Fitting an antibody to a charged, helical surface

Burying a greasy side chain generally helps two proteins stick together, while burying a charged one costs energy unless a partner replaces the water it loses. This site poses both problems at once, with leucine, isoleucine and methionine lying among acidic and basic residues on helices and a neighbouring loop. The target is a cytoplasmic protein from Pseudomonadota, possibly just one domain of it, and the binder is an antibody Fv. Nothing here was made or tested, so all structures and binding effects are predictions.

Target: MTSHHLAVEAQAFRTSKERQREDAMQRAALQILCGIDLESVLAARKDEKAAAIRRLERLIERERLKGTGGHWSYDLNRHIALKQAFDRIRATMSPA

Starting binder: VH: EVQLVESGGGLVQPGGSLRLSCAASGFISSSTITHWVRQAPGKGLEWVASISPLLDATYYADSVKGRFTISADTSKNTAYLQMNSLRAEDTAVYYCARNSALYYLEYWGQGTLVTVSS VL: DIQMTQSPSSLSASVGDRVTITCRASQSINNKLAWYQQKPGKAPKLLIYSASTLQSGVPSRFSGSRSGTDFTLTISSLQPEDFATYYCQQYKLFPWTFGQGTKVEIK

Numbering runs sequentially along each chain, not by an antibody scheme. Binder residues are marked heavy or light, and all others belong to the target. Each candidate is built on the running best and compared with it.

Q: Does heavy Ala101 to Ile reduce the binder's predicted affinity?

A: No, it leaves it about the same, and the alanine stays. From the third heavy loop, alanine only grazes Glu22 and Asn77, while isoleucine rests against Glu22 and Met25. The added contact brings no evident gain.

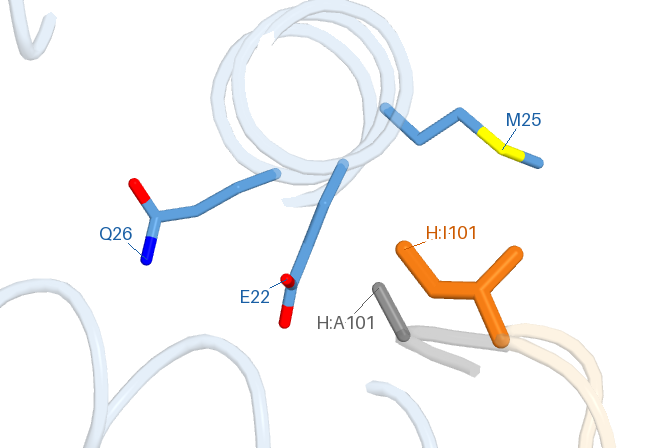
Heavy Ala101 to Ile near Glu22, Met25 and Gln26, with the old side chain gray, the new one orange and target residues blue. Throughout, dashed lines are the polar contacts of just the one model drawn; the discussion ignores those that don't recur across predictions.

Q: With heavy Ser31 changed to Gln, would you expect a stronger or weaker binder?

A: Weaker, by prediction, so it is dropped. Serine, in the first heavy loop, sits against Gln84 and hydrogen-bonds to it. With glutamine the complex cannot be placed reliably, so any explanation is tentative, but the longer side chain may not fit.

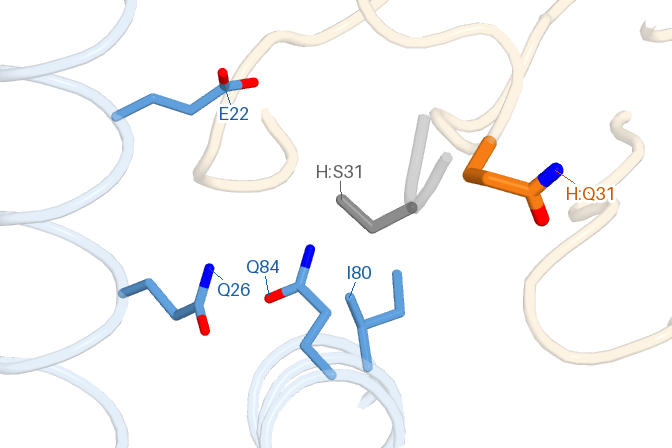
Heavy Ser31 to Gln, with Glu22, Gln26, Ile80 and Gln84.

Q: Does heavy Phe27 to Ile make a better binder in the model?

A: Yes, it does, and it becomes the running best. Phenylalanine, also in the first heavy loop, lies against Arg19 and Glu22, whereas isoleucine just brushes Gln11 and Thr15. The contacts do not explain the gain.

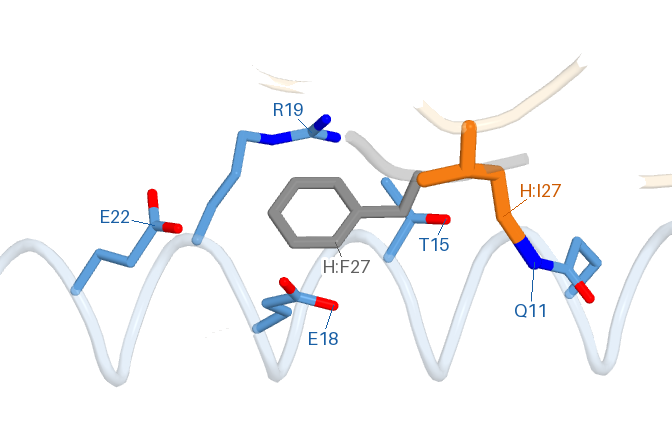
Heavy Phe27 to Ile, with Thr15, Arg19 and Glu22.

Q: Do heavy Ile27 to Tyr, Ser31 to Thr and Ala101 to Phe reduce predicted affinity?

A: No, they raise it, and all are kept. Tyrosine lies along Glu18, Arg19 and Glu22 and hydrogen-bonds to Glu22. Threonine gives up a bond that serine had formed with Glu22, but touches Ile80 as well as Gln84. Phenylalanine covers Met25 and Ala29, beyond alanine's reach, although light Phe94 loses Leu76. Tyrosine plausibly suits this stretch because its ring can cover the carbon stems of charged side chains while its hydroxyl meets a tip. Still, no single mutation can take the credit.

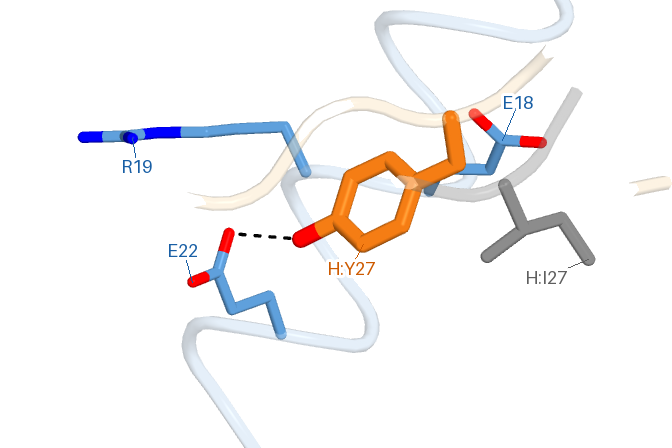
Heavy Ile27 to Tyr beside Glu18, Arg19 and Glu22, with the old binder laid onto the new pose.

Q: Would heavy Leu54 to Ile, Leu102 to Tyr and Tyr103 to Thr give a stronger or weaker binder?

A: Neither; the prediction is comparable, and none is kept. In the second heavy loop, isoleucine preserves leucine's contacts with Ile80 and Lys83 and adds Gln84. The new tyrosine reaches Met25 where leucine only skimmed Asn77. Threonine holds Leu76 but lets go of Asn77 and Ile80. Light Phe94 regains Leu76 as heavy Ile33 loses it, so gains and losses may cancel.

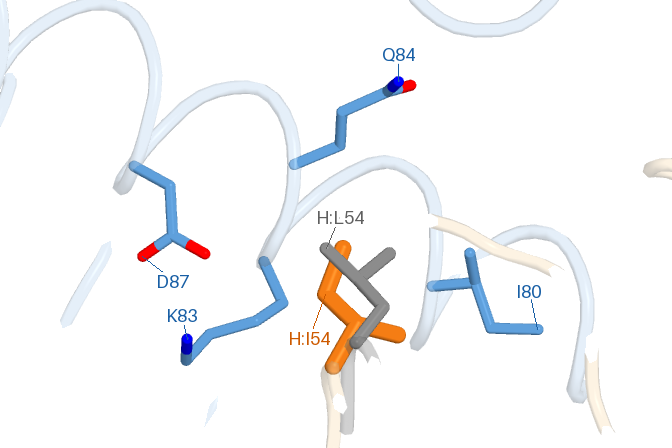
Heavy Leu54 to Ile, with Ile80, Lys83, Gln84 and Asp87.

Q: Do heavy Ser29 to Tyr, Leu102 to Tyr and Tyr103 to Thr improve predicted binding?

A: Yes, and all join the running best. Serine's hydrogen bond to Glu22 gives way to one from heavy Tyr29 to Glu18, with the ring against Glu22 and Met25. Heavy Ser30 now bonds to Glu22 and Gln84. Heavy Tyr102 settles against Ala29 and Asn77, and heavy Thr103 keeps Leu76 while hydrogen-bonding to Asn77, with a backbone bond as well. The last two mutations also appeared in the previous candidate, so their value may depend on their neighbours.

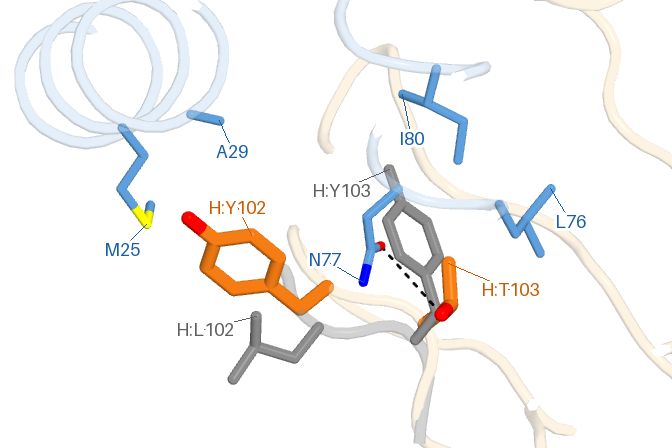
Heavy Tyr103 to Thr and Leu102 to Tyr, with Ala29, Leu76 and Asn77.

Q: Do heavy Tyr29 to Trp, heavy Ser30 to Asn and light Leu93 to Pro lower the expected affinity?

A: Yes, sharply, and they are discarded. Tryptophan still touches Glu22 but loses the bond to Glu18. Asparagine loses serine's bonds to Glu22 and Gln84. Proline trades the target loop's Gly70 and Tyr74 for Trp72. New contacts elsewhere with Tyr74 and Leu76 apparently cannot repay the broken hydrogen bonds.

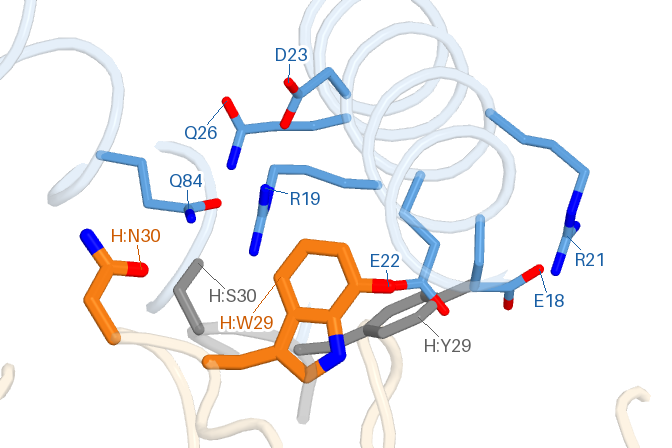
Heavy Tyr29 to Trp and Ser30 to Asn, with Glu18, Glu22 and Gln84.

Q: After heavy Tyr29 to Phe, Leu55 to Pro and Tyr59 to His, would you call the binder stronger or weaker?

A: Much weaker in the model, so nothing carries forward. Phenylalanine lacks the hydroxyl that bonded to Glu18. Proline replaces a leucine lying against His79, Ile80 and Lys83, and could bend its loop. Heavy Tyr59 had no consistent contact to lose. No trustworthy pose emerges, so the cause remains uncertain.

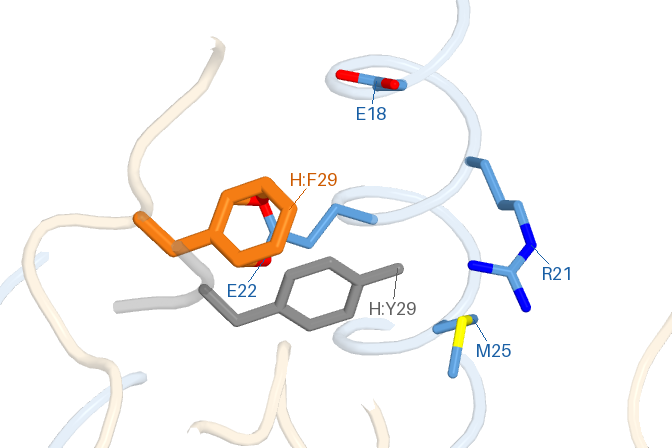
Heavy Tyr29 to Phe, with Glu18, Arg21, Glu22 and Met25.

Q: Do heavy Leu54 to Asn, light Lys32 to Tyr and light Phe94 to Met make a better predicted binder?

A: No, a far worse one, which is set aside. Asparagine bonds to Asp87 but abandons Ile80, Lys83 and Gln84. Tyrosine touches Asn77 at the price of lysine's salt bridge with Asp75. Methionine keeps Leu76 and adds Tyr74. The binder shifts, costing heavy Tyr27 several contacts and bringing heavy Glu1 near the like-charged Glu18. Losing a greasy anchor and a charge pair together may be what unseats it.

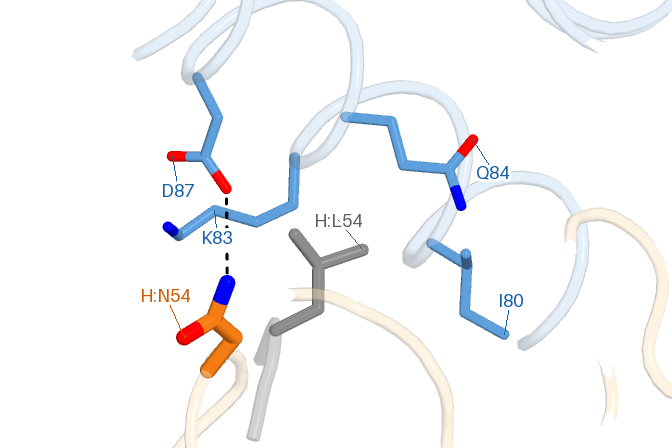
Heavy Leu54 to Asn, with Ile80, Lys83, Gln84 and Asp87.

Q: Does heavy Thr31 to Phe reduce computed affinity?

A: Yes, it does, so threonine stays. The ring keeps Ile80 and Gln84 and adds Glu22, but heavy Ser30 loses its bond to Gln84. Together with the glutamine result, this suggests that the position wants a small side chain.

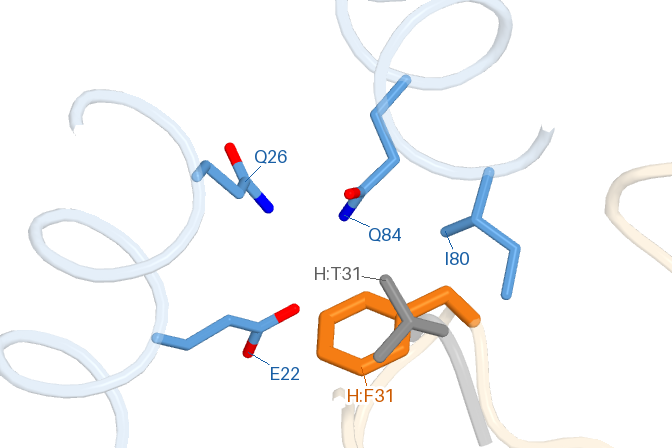
Heavy Thr31 to Phe, with Glu22, Gln26, Ile80 and Gln84.

Q: Would heavy Ile33 to Leu and Ser100 to Gly leave the binder stronger or weaker?

A: Stronger, by prediction, and both are adopted. Isoleucine rested on Leu76 and Ile80, while leucine only grazes Ile80. Neither serine nor glycine touches the target consistently. The loops might settle more comfortably, but the contacts offer no explanation.

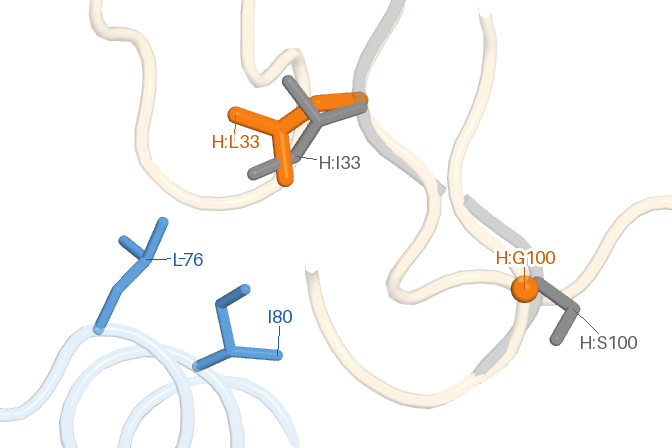
Heavy Ile33 to Leu and Ser100 to Gly, with Leu76 and Ile80.

Q: Do heavy Tyr27 to Asp, Thr31 to Gln and Leu33 to Ile make a better binder in the model?

A: No, a much worse one, and the running best stands. Aspartate gives up tyrosine's broad contact and its bond to Glu22, and puts a negative charge beside Glu18. Glutamine loses threonine's hold on Ile80 and Gln84, though isoleucine recovers Leu76. Heavy Tyr29 and Ser30 also lose their bonds to the glutamates. Repulsion probably contributes, but glutamine already fared poorly here on its own.

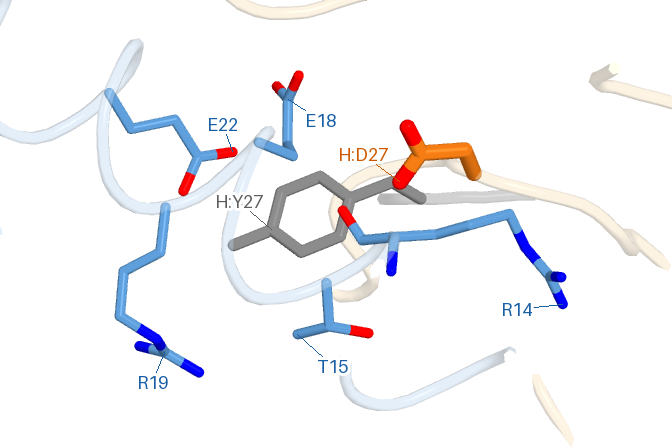
Heavy Tyr27 to Asp, with Thr15, Glu18, Arg19 and Glu22.

Q: Do heavy Tyr29 to Ser, Leu54 to Ile and Phe101 to Ala reduce predicted affinity?

A: Yes, greatly, and they are dropped. Serine bonds to Glu22 instead of Glu18. Alanine touches Arg21 but vacates the patch formed by Glu22, Met25, Gln26 and Ala29, and heavy Tyr27 slips off Arg19 and Glu22. Isoleucine reproduces leucine's contacts, so the missing rings are the likelier cause.

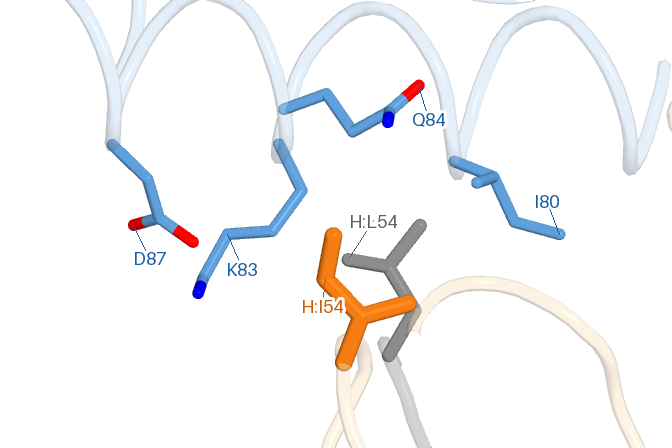
Heavy Leu54 to Ile, with Ile80, Lys83, Gln84 and Asp87.

Q: With heavy Tyr29 to Arg, Phe101 to Asn and Thr103 to His, would you expect stronger or weaker binding?

A: Far weaker, the model says, and none is retained. Arginine might seem a natural partner for the glutamates, yet it loses the Glu18 bond and hardly reaches Glu22. Asparagine keeps only Met25 from phenylalanine's patch. Histidine adds Ile80 and still bonds to Asn77, but loses the backbone bond. Polar replacements seem unable to supply the cover the rings gave.

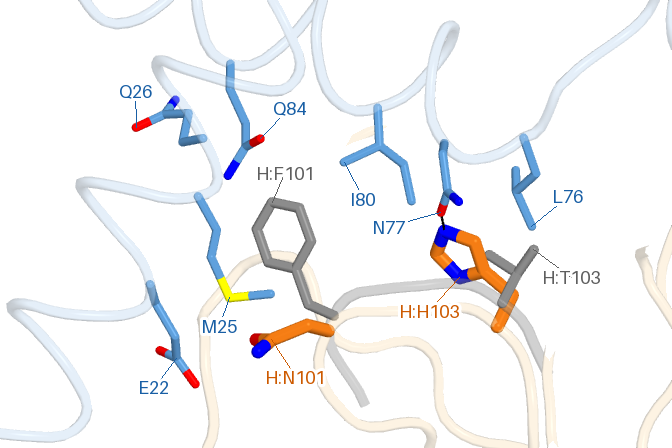
Heavy Phe101 to Asn and Thr103 to His, with Met25, Gln26, Leu76 and Asn77.

Q: Do heavy Ser30 to Val, heavy Tyr102 to Arg and light Leu93 to Met make a better predicted binder?

A: No, a far worse one, so they are left out. Valine keeps the backbone bond to Glu22 but has no hydroxyl for Glu22 or Gln84. Arginine leaves Ala29 and only skims Asn77, and methionine keeps Gly70 but loses Tyr74. Heavy Thr103 also loses its backbone bond to Asn77. The damage may be spread across all three sites.

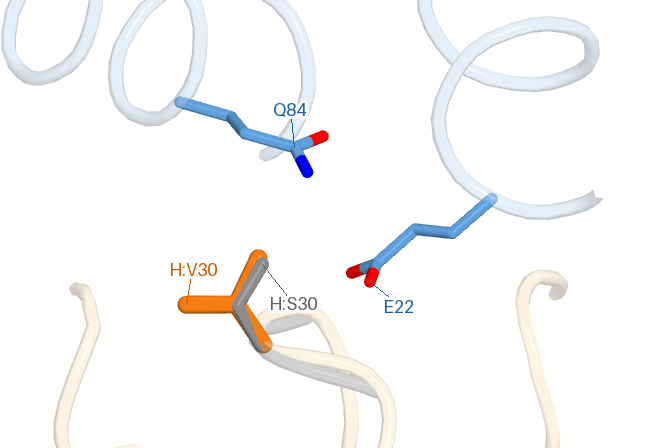
Heavy Ser30 to Val, with Glu22 and Gln84.

The best design overall carries heavy Tyr27, Tyr29, Thr31, Leu33, Gly100, Phe101, Tyr102 and Thr103, with the light chain unchanged. It is predicted to bind far better than the start, with a confidently modelled interface.

Final binder: VH: EVQLVESGGGLVQPGGSLRLSCAASGYIYSTTLTHWVRQAPGKGLEWVASISPLLDATYYADSVKGRFTISADTSKNTAYLQMNSLRAEDTAVYYCARNGFYTYLEYWGQGTLVTVSS VL: DIQMTQSPSSLSASVGDRVTITCRASQSINNKLAWYQQKPGKAPKLLIYSASTLQSGVPSRFSGSRSGTDFTLTISSLQPEDFATYYCQQYKLFPWTFGQGTKVEIK

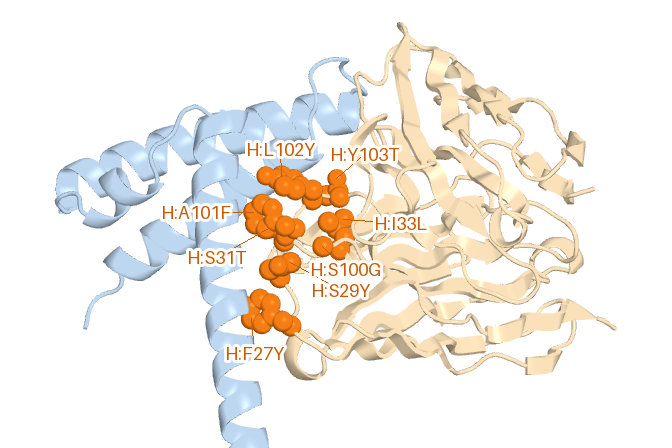
The final complex, with the target pale blue, the binder pale orange and side chains that differ from the start as orange spheres.

Many of these positions were changed only in groups, so their individual roles are inferred. Along Glu18 and Glu22, the predictions favor neutral hydrogen-bonding side chains: tyrosines at heavy 27 and 29, and a serine at heavy 30 that also reaches Gln84. Heavy 31 does best when small. They favor greasy cover nearby, with phenylalanine at heavy 101 over Met25 and Ala29, and aliphatic side chains at heavy 54 and 55 against Ile80 and Lys83. Heavy Tyr102 and Thr103 hold Asn77, while heavy Leu33 and Gly100 are favored as a pair for reasons that remain unclear.

The light chain holds the target's loop, with light Lys32 pairing with Asp75, light Lys92 bonding to the backbone of Trp72 and Tyr74, and light Leu93 and Phe94 covering Tyr74 and Leu76. The predictions discourage bulk at heavy 31, negative charge near Glu18, and combinations that strip away the hydroxyls, the rings or the salt bridge.